# What makes a minibinder better against an NTF2-family protein from Caulobacter?

The surface in question is a patch where two helices and two loops of the target meet. Its helical part is small and greasy, lined by Ala22, Ala25, Ala26, Ala44, Ala45 and Ala48, with the charged Glu23 at its edge. Beside it, the loops supply Asn20, Phe28, Ala29, Pro30, Asp31, Arg99 and Leu100. The target is a nuclear transport factor 2 family protein from unclassified Caulobacter.

Target sequence: MTLCLPEFIHRYFAAEAAGNSAELAATFAPDGAVRDEGRDIRGAAAIAAWIDAAKARYGNTTEPLRTFEAGGRIHVIARVTGNFPGSPIELDHRFTQSRLGITSLEIG

The binder is a 76-residue minibinder that covers this patch with two helices. In the starting model, helix 1 runs past Arg99, Leu100 and Glu23, while helix 2 lays Tyr50 and Met53 over the alanines and Phe56, Tyr57 and Phe60 along the loops.

Starting binder sequence: DDLFVLIYRTVLSIFQAILDMLREILKETKDGKDKKEIKEAIKKLQNLQYYFMYIFYYYFQELEKEEKDKKDKKDQ

Computed backbone of the complex, before any changes:
């Protein structure tokens, strides 16, 4: 069953599931940023490295469960499964976009 | 305006297609030396994609400045 997500956000989760960091980075606008675990990760190269590191360290897989809009953001509640204490966990993925792609993603 | 976004997305799609082809070749390659060369090519192409994204962003901002300047000129 597939959620109704904007194109770039749909592609983000598909690329993450495929382990394709170059495709994942391409879903972001060139000035796009991720905020995760209190860190700011900005730009396509850094974002690709961020997802590669997470996959290497924890083996994370992410399954989107539901979506809603609030506060000018698109929220996707996703189940994150990996090699960490407390797995699996549901985390809110909060997105903004532009014509060029995802401009921000905040997880937490 | 819409044309520049279309070009951007099309070029990114071409990068993704080439990377997918290289990944498929890597799966079928048995020789360790050949595998290493293919992995290096993938890394180079990934970096070119990121560089293209950066250059395109710079260009896109310059075009939007020029369009704003033309509108301000006509609004006397």
């Amino acid at each position: 069953m597939t959620l109704c997500l904007p194109e770039f956000i749909h592609r983000y989760f598909a690329a993450e599931a495929a382990g394709n960091s170059a495709e994942l980075a391409a879903t972001f606008a060139p000035d796009g940023a991720v905020r995760d675990e209190g860190r700011d990760i900005r730009g396509a190269a850094a974002i690709a490295a961020w997802i590669d590191a997470a996959k290497a360290r924890y083996g994370n897989t992410t399954e989107p469960l539901r979506t809603f809009e609030a506060g000018g953001r698109i929220h996707v509640i996703a189940r994150v499964t990996g090699n960490f204490p407390g797995s699996p966990i549901e985390l809110d993925h909060r997105f903004t976009q532009s014509r060029l792609g995802i401009t921000s993603l905040e997880i937490g | 305006d819409d044309l520049f976004v279309l070009i951007y997305r099309t070029v990114l799609s071409i990068f993704q297609a080439i990377l997918d082809m290289l990944r498929e070749i890597l799966k079928e390659t048995k020789d360790g030396k050949d595998k290493k060369e293919i992995k290096e090519a993938i890394k180079k192409l990934q970096n070119l994609q990121y560089y293209f994204m950066y250059i395109f962003y710079y260009y896109f901002q310059e075009l939007e400045k020029e369009e704003k300047d033309k509108k301000d000129k006509k609004d006397q």

Every structure and every binding change described here was computed by a structure prediction model, and nothing was measured at the bench. Each trial changed the parent sequence, meaning the best design so far, and an edit was kept only if predicted binding improved.

## Trial 1: Tyr8→Trp

Tyr8, on helix 1 of the binder, lay against the target's Pro30 and Leu100. The edit swapped its ring for a larger aromatic one. Predicted binding was far weaker, so the parent sequence stayed as it was. The model gave no trustworthy placement for Trp8, so there are no contacts from which to explain the drop.

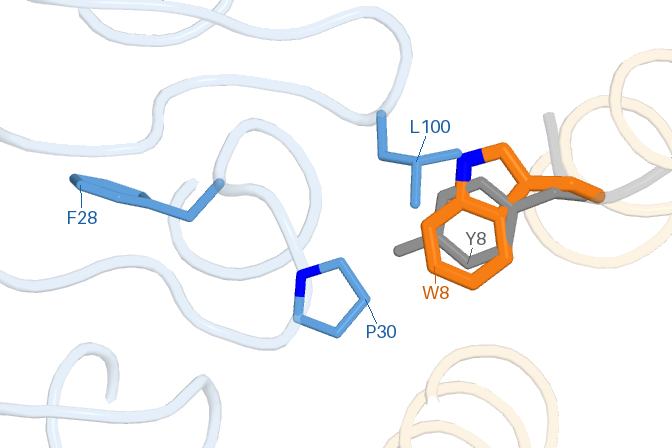
Close-up of Tyr8→Trp laid onto the parent's pose, with the old side chain in gray, the new one in orange and the target's Phe28, Pro30 and Leu100 in blue. Only one of the repeated predictions is pictured each time, with dashes for its possible hydrogen bonds; the text goes by what most predictions agree on, which may be fewer bonds.

## Trial 2: Tyr57→Ala

Tyr57, on helix 2, touched Pro30 and Asp31 of the target. The edit cut it back to a single methyl group. Predicted binding was about the same, and the edit was not kept. Ala57 still reached Pro30 but lost Asp31, which suggests that the large ring was contributing little here.

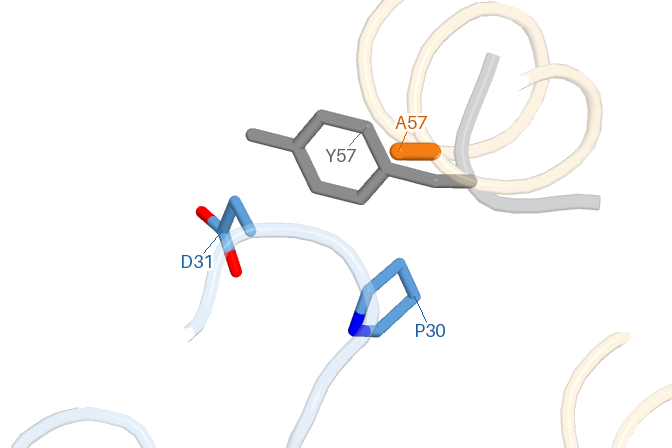
Close-up of Tyr57→Ala beside the target's Pro30 and Asp31.

## Trial 3: Leu19→Tyr

Leu19, on helix 1, only grazed the target's Ala22. The edit put a longer, aromatic side chain in its place. It was expected to help: predicted binding was stronger, and Tyr19 joined the parent sequence. The new ring covered both Ala22 and Glu23. Nearby, the binder's Arg23 now formed a salt bridge with the target's Glu23, and Gln49 also lay against Ala22. A likely reason is that the larger side chain filled space leucine had left open.

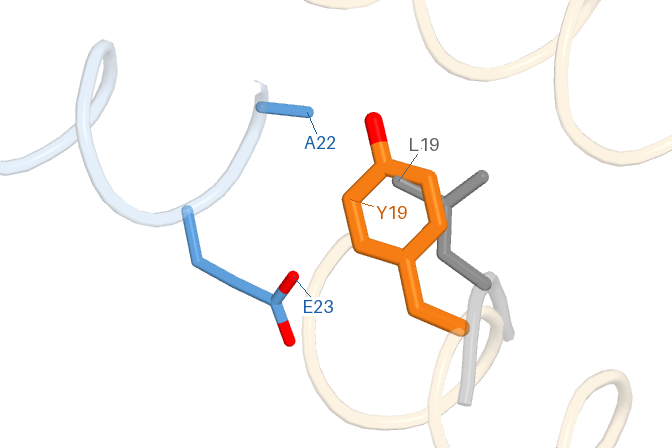
Close-up of Leu19→Tyr beside the target's Ala22 and Glu23.

## Trial 4: Leu48→Val

Leu48, on helix 2, had no steady contact with the target. The edit trimmed it slightly, keeping it greasy. Predicted binding was essentially unchanged, and the parent sequence kept Leu48. Val48 made no steady contact either, so a small change away from the interface would be expected to matter little.

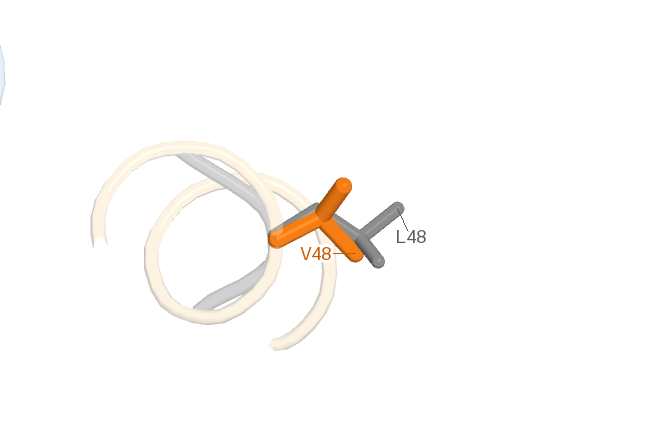
Close-up of Leu48→Val, where no target residue is close enough to be drawn.

## Trial 5: Gln16→Gly

Gln16, on helix 1, rested against the target's Glu23. The edit removed the side chain altogether. It was expected to hurt, and Gln16 was retained. Gly16 had no steady contact with the target. The salt bridge between the binder's Arg23 and the target's Glu23 was also gone, with Arg23 turning to Asn20 and the backbone of Ala18, and Gln49 no longer covered Ala22. Tyr50 did pick up Ala25. The likeliest reason is the loss of a polar side chain next to a charged one.

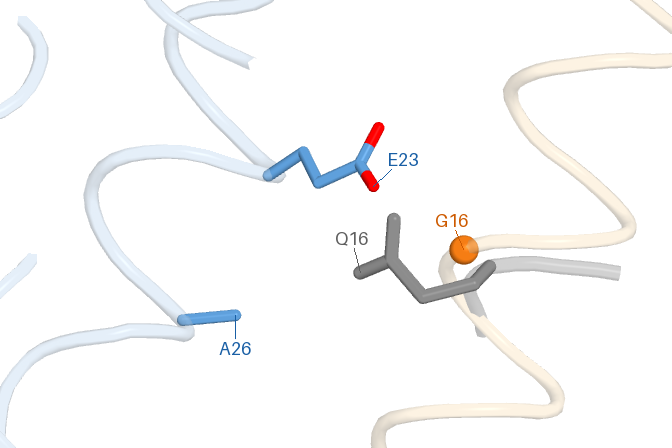
Close-up of Gln16→Gly beside the target's Glu23 and Ala26.

## Trial 6: Tyr8→Trp

This edit repeated that of trial 1, now with Tyr19 in the parent sequence. Tyr8 again lay against Pro30 and Leu100. This time predicted binding was about the same, and Tyr8 stayed. Trp8 now had a clear placement, touching Ala29, Pro30 and Leu100, and its side chain hydrogen-bonded to the backbone of Leu100. Gln16 also gained a hydrogen bond to Glu23. Tryptophan, like tyrosine, offers both a ring and a polar group, which may be why it was tolerated here.

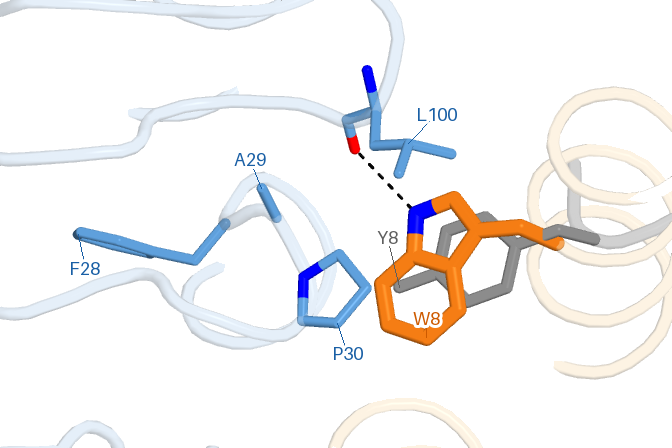
Close-up of Tyr8→Trp beside the target's Phe28, Ala29, Pro30 and Leu100.

## Trial 7: Tyr50→Ile

Tyr50, in the middle of helix 2, spread across the target's Ala22, Ala44, Ala45 and Ala48. The edit exchanged the ring for a smaller, branched greasy chain. Predicted binding was weaker, and Tyr50 was kept. Ile50 held on to three of the alanines but lost Ala48, and Tyr19 came away from Ala22. The binder's Arg9 also shifted, ending near the target's like-charged Arg11. Isoleucine is probably too small to cover as much of this alanine surface.

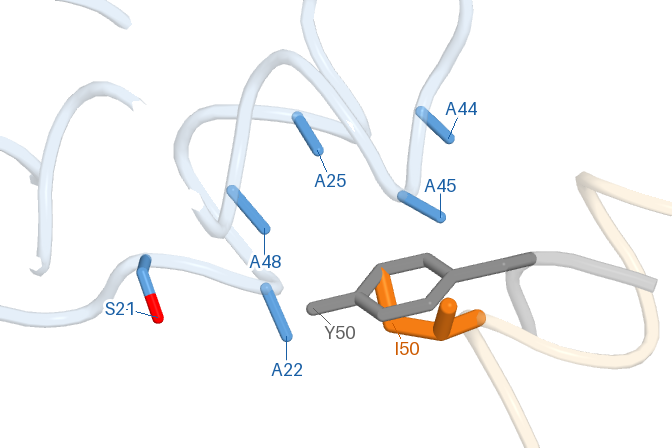
Close-up of Tyr50→Ile beside the target's Ser21, Ala22, Ala25, Ala44, Ala45 and Ala48.

## Trial 8: Tyr50→Pro

At the same position, with the same four alanines under Tyr50, the edit introduced proline. Predicted binding was far weaker, and the parent sequence was unchanged. No dependable placement of Pro50 came out of the model. Proline tends to disrupt helices, and this position sits within one, so a disturbed helix 2 is a plausible cause alongside the lost ring.

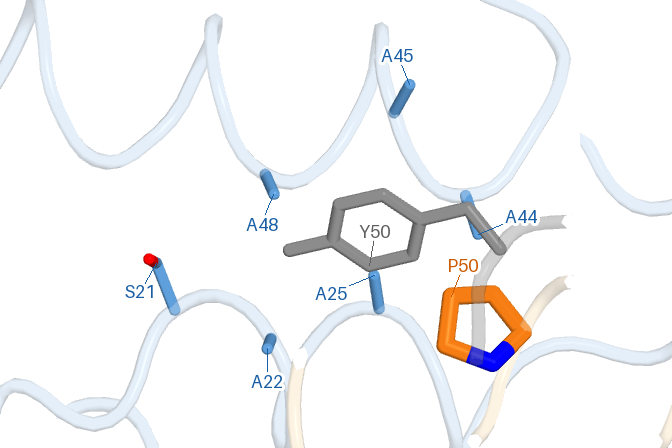
Close-up of Tyr50→Pro beside the target's Ser21, Ala22, Ala25, Ala44, Ala45 and Ala48.

## Trial 9: Arg23→Val

Arg23, on helix 1, formed a salt bridge with the target's Glu23. The edit replaced its positive charge with a short greasy chain. It was expected to hurt badly, and Arg23 stayed. Val23 found no steady contact. Tyr19 moved from Ala22 to Asn20, Gln49 lost its packing against Ala22, and Arg9 paired with the target's Glu7 instead of the backbone of Arg99. The simplest reading is that Glu23 was left without its positive partner.

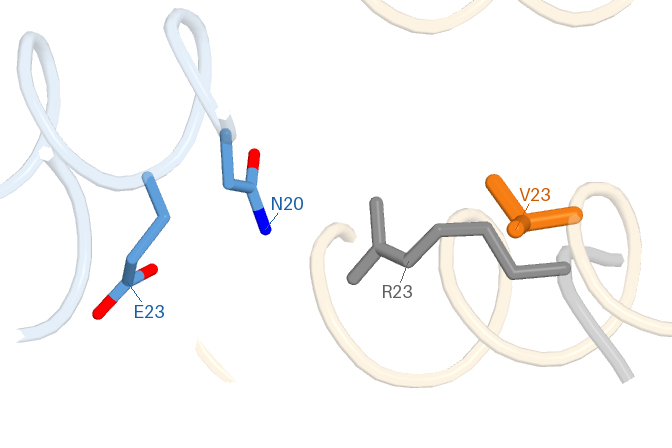
Close-up of Arg23→Val beside the target's Asn20 and Glu23.

## Trial 10: Asp20→Trp

Asp20, on helix 1, sat close to the target's Glu23, two negative charges side by side. The edit removed that clash of charge and added a large ring. Even so, predicted binding was weaker, and Asp20 was kept. Trp20 lay against Asn20, but the Arg23 salt bridge with Glu23 disappeared, Tyr19 left Ala22 for Asn20, and Val5 lost Leu100. The bulk of tryptophan may have displaced its neighbors, costing more than the relieved repulsion returned.

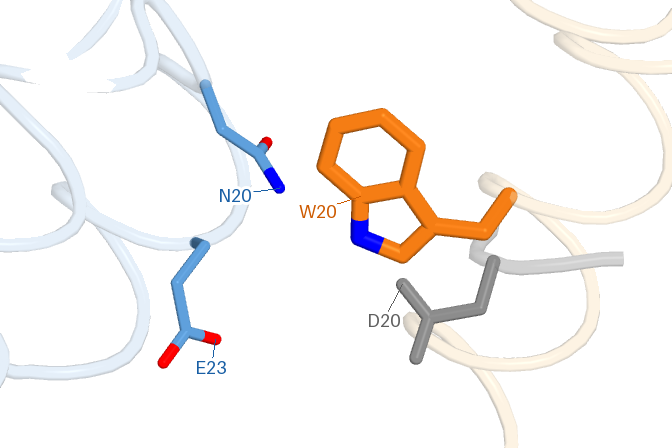
Close-up of Asp20→Trp beside the target's Asn20 and Glu23.

## Trial 11: Gln49→Tyr

Gln49, on helix 2, lay against the target's Ala22, and its side chain hydrogen-bonded to the backbone there. The edit brought in a much bulkier aromatic. Predicted binding was far weaker, and Gln49 remained. The model could not settle Tyr49 into a reliable position. Its size may simply have been too much for a spot this close to the target.

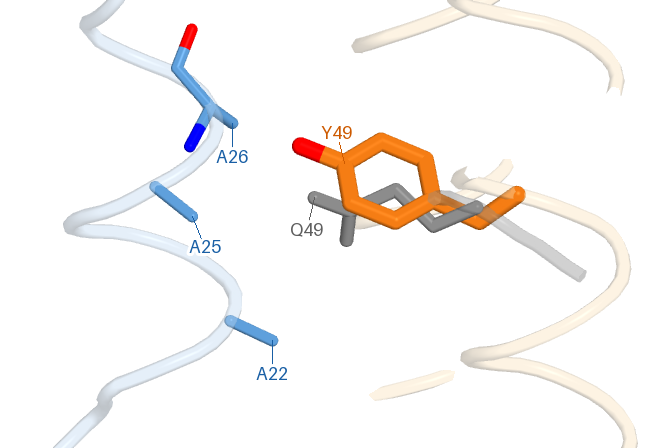
Close-up of Gln49→Tyr beside the target's Ala22, Ala25 and Ala26.

## Trial 12: Tyr57→Ala

The edit from trial 2 returned, this time in the parent sequence carrying Tyr19. Tyr57 still touched Pro30 and Asp31. Now it was expected to help, and Ala57 was carried forward. Its own contacts were as before, with Pro30 kept and Asp31 lost. The gains lay elsewhere: Tyr8's side chain hydrogen-bonded to the backbone of Phe28, Met53 reached Ala25, and Phe56 reached Pro30. The smaller residue may have given these neighbors room to settle closer.

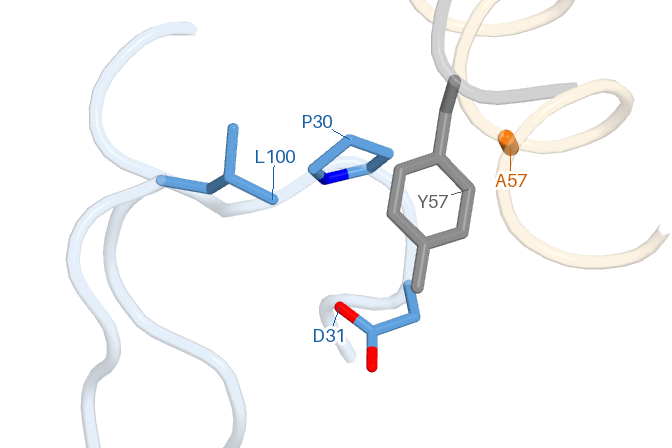
Close-up of Tyr57→Ala beside the target's Pro30, Asp31 and Leu100.

## Trial 13: Gln16→Val

Gln16 still rested against Glu23. Where trial 5 had removed the side chain, this edit kept some bulk but made it greasy. Predicted binding was far weaker, and Gln16 was retained. Val16 still touched Glu23, while Phe56 lost Pro30. Contact alone was evidently not enough; a greasy side chain is probably a poor companion for a charged glutamate.

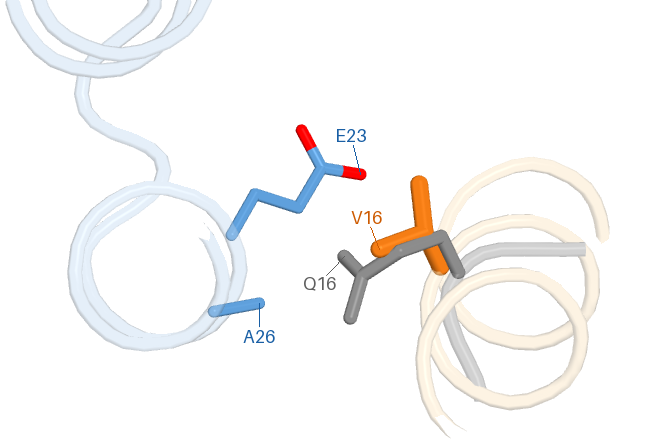
Close-up of Gln16→Val beside the target's Glu23 and Ala26.

## Trial 14: Tyr8→Phe

By now Tyr8 touched Ala29, Pro30 and Leu100, and its side chain hydrogen-bonded to the backbone of Phe28. The edit removed only the hydroxyl group. Predicted binding was far weaker, and Tyr8 stayed. Phe8 kept Pro30 and Leu100 but lost Ala29 and the hydrogen bond. Since the ring itself was preserved, the missing polar group is the likely cause.

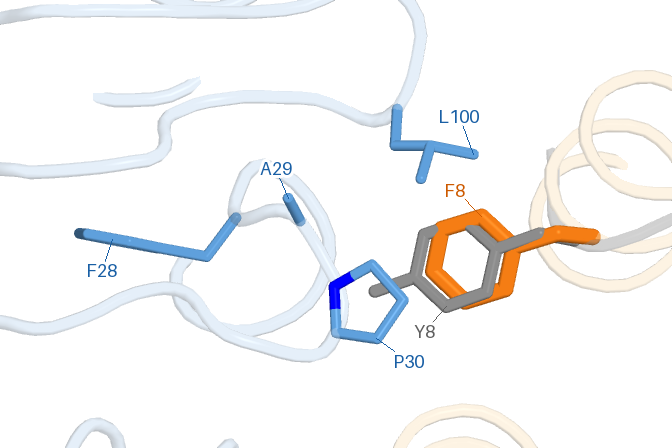
Close-up of Tyr8→Phe beside the target's Phe28, Ala29, Pro30 and Leu100.

## Trial 15: Phe56→Met

Phe56, on helix 2, lay against the target's Pro30. The edit traded its rigid ring for a flexible, unbranched chain. Predicted binding was stronger, and Met56 entered the parent sequence. Met56 itself made only slight contact with Pro30, but the binder's Phe4 and Phe60 both now rested there. The slimmer side chain may have let these two rings in.

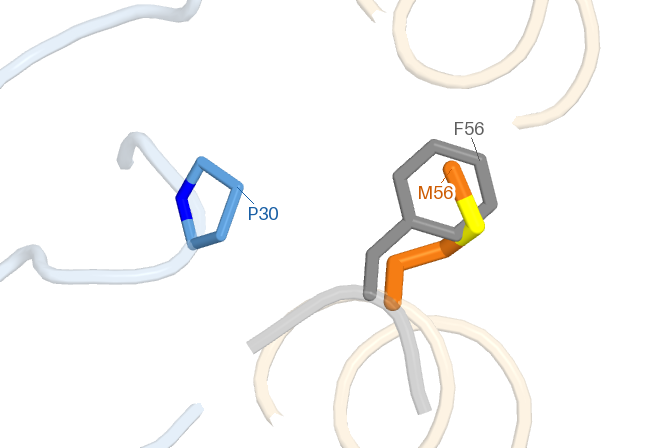
Close-up of Phe56→Met beside the target's Pro30.

## Trial 16: Asp2→Gln

Asp2, at the start of helix 1, formed a salt bridge with the target's Arg99. The edit kept a polar side chain but dropped the charge. Predicted binding hardly moved, and Asp2 was kept. Gln2 met Arg99 only in passing. The binder's Asp1 also pairs with Arg99, which may explain why the loss was tolerated.

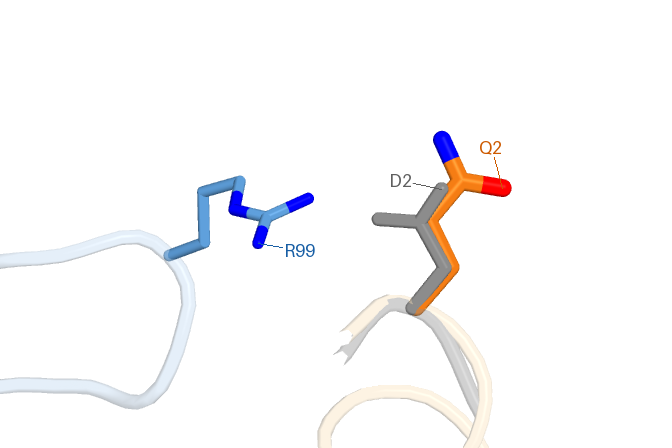
Close-up of Asp2→Gln beside the target's Arg99.

## Trial 17: Tyr8→Ala

Tyr8 had the same contacts as in trial 14, including the hydrogen bond to the backbone of Phe28. The edit removed both ring and hydroxyl. It was expected to hurt severely, and Tyr8 was retained. No believable placement emerged for Ala8, though losing the whole side chain at this busy point is a reasonable explanation.

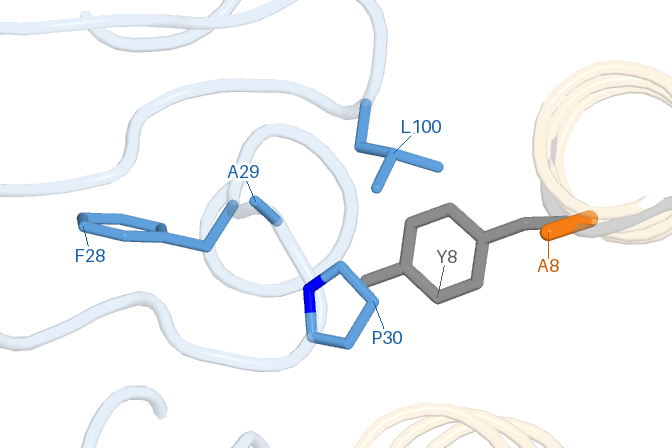
Close-up of Tyr8→Ala laid onto the parent's pose, beside the target's Phe28, Ala29, Pro30 and Leu100.

## Trial 18: Tyr8→Met

Against the same set of Tyr8 contacts, this edit offered a greasy chain of fair length but no ring or hydroxyl. Predicted binding was again far weaker, and the parent sequence held. The model was unsure where Met8 belonged. Greasy bulk alone apparently did not replace what tyrosine supplied.

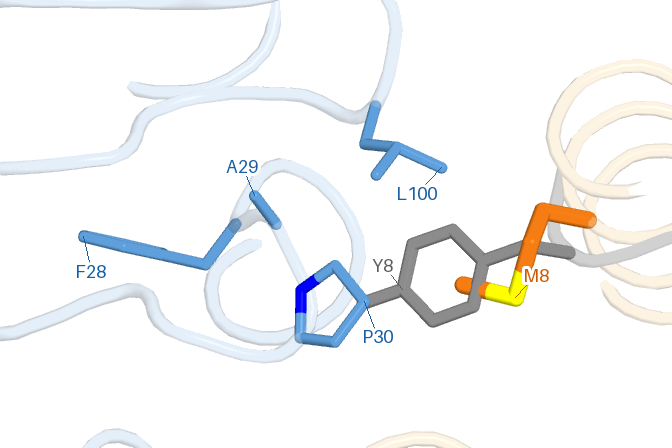
Close-up of Tyr8→Met laid onto the parent's pose, beside the target's Phe28, Ala29, Pro30 and Leu100.

## Trial 19: Phe60→His

Phe60, on helix 2, touched Pro30, Asp31 and Leu100. The edit put in a smaller, more polar ring. Predicted binding was about the same, and Phe60 stayed. His60 kept only Leu100, while Gln16 gained a hydrogen bond to Glu23. That gain may have offset the lost contacts, but the model cannot separate the two effects.

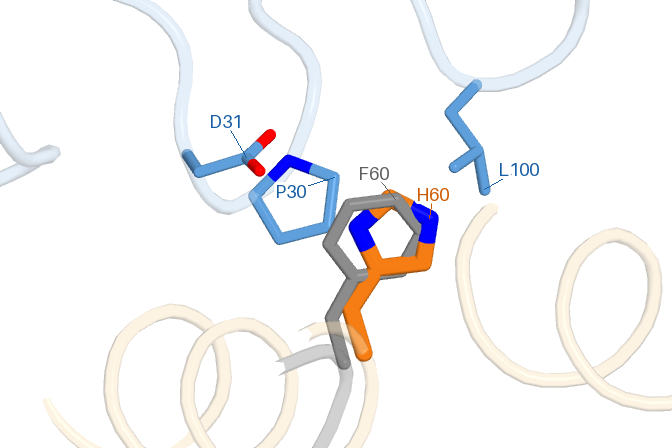
Close-up of Phe60→His beside the target's Pro30, Asp31 and Leu100.

## The best design

The best design was the parent sequence left after trial 19. It carries Leu19→Tyr + Tyr57→Ala + Phe56→Met, and its predicted binding is far stronger than that of the starting binder.

Best binder sequence: DDLFVLIYRTVLSIFQAIYDMLREILKETKDGKDKKEIKEAIKKLQNLQYYFMYIMAYYFQELEKEEKDKKDKKDQ

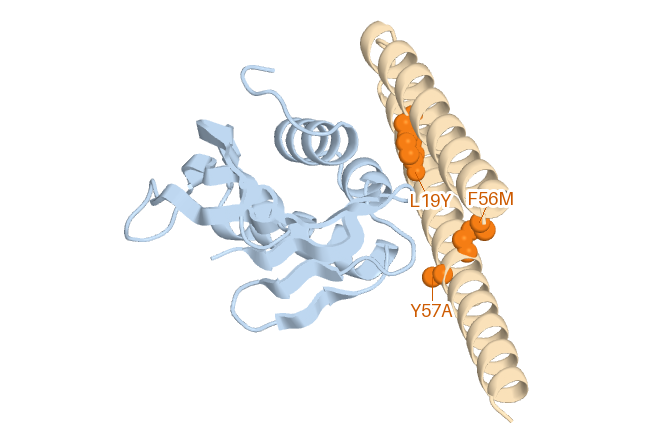
The whole complex, with the target in pale blue, the binder in pale orange and the side chains that differ from the start as orange spheres.

## What this target wants from a binder

The predictions favor a ring with a polar group at position 8, facing Phe28, Ala29, Pro30 and Leu100. Tyrosine is the safest choice: phenylalanine, alanine and methionine all fared far worse, and tryptophan held up in only one of two backgrounds.

Around the target's Glu23, they favor arginine at 23 and glutamine at 16. Avoid greasy replacements at either position, and glycine at 16. Tyrosine at 19 suits the neighboring Ala22. Asp20 looks awkward beside Glu23, yet tryptophan was worse, and smaller replacements remain untried.

Over the alanines, they favor a broad tyrosine at 50, not isoleucine and especially not proline. Glutamine fits at 49, where tyrosine did not.

Near Pro30, less bulk on helix 2 seems to pay. Methionine at 56 improved on phenylalanine, while alanine at 57 helped in one background and was neutral in another. Positions 2, 48 and 60 tolerated the single change tried at each, so they look like places with some freedom. Asp1, Arg9 and Met53 also touch the target in the model, but they were never varied, so their importance remains open.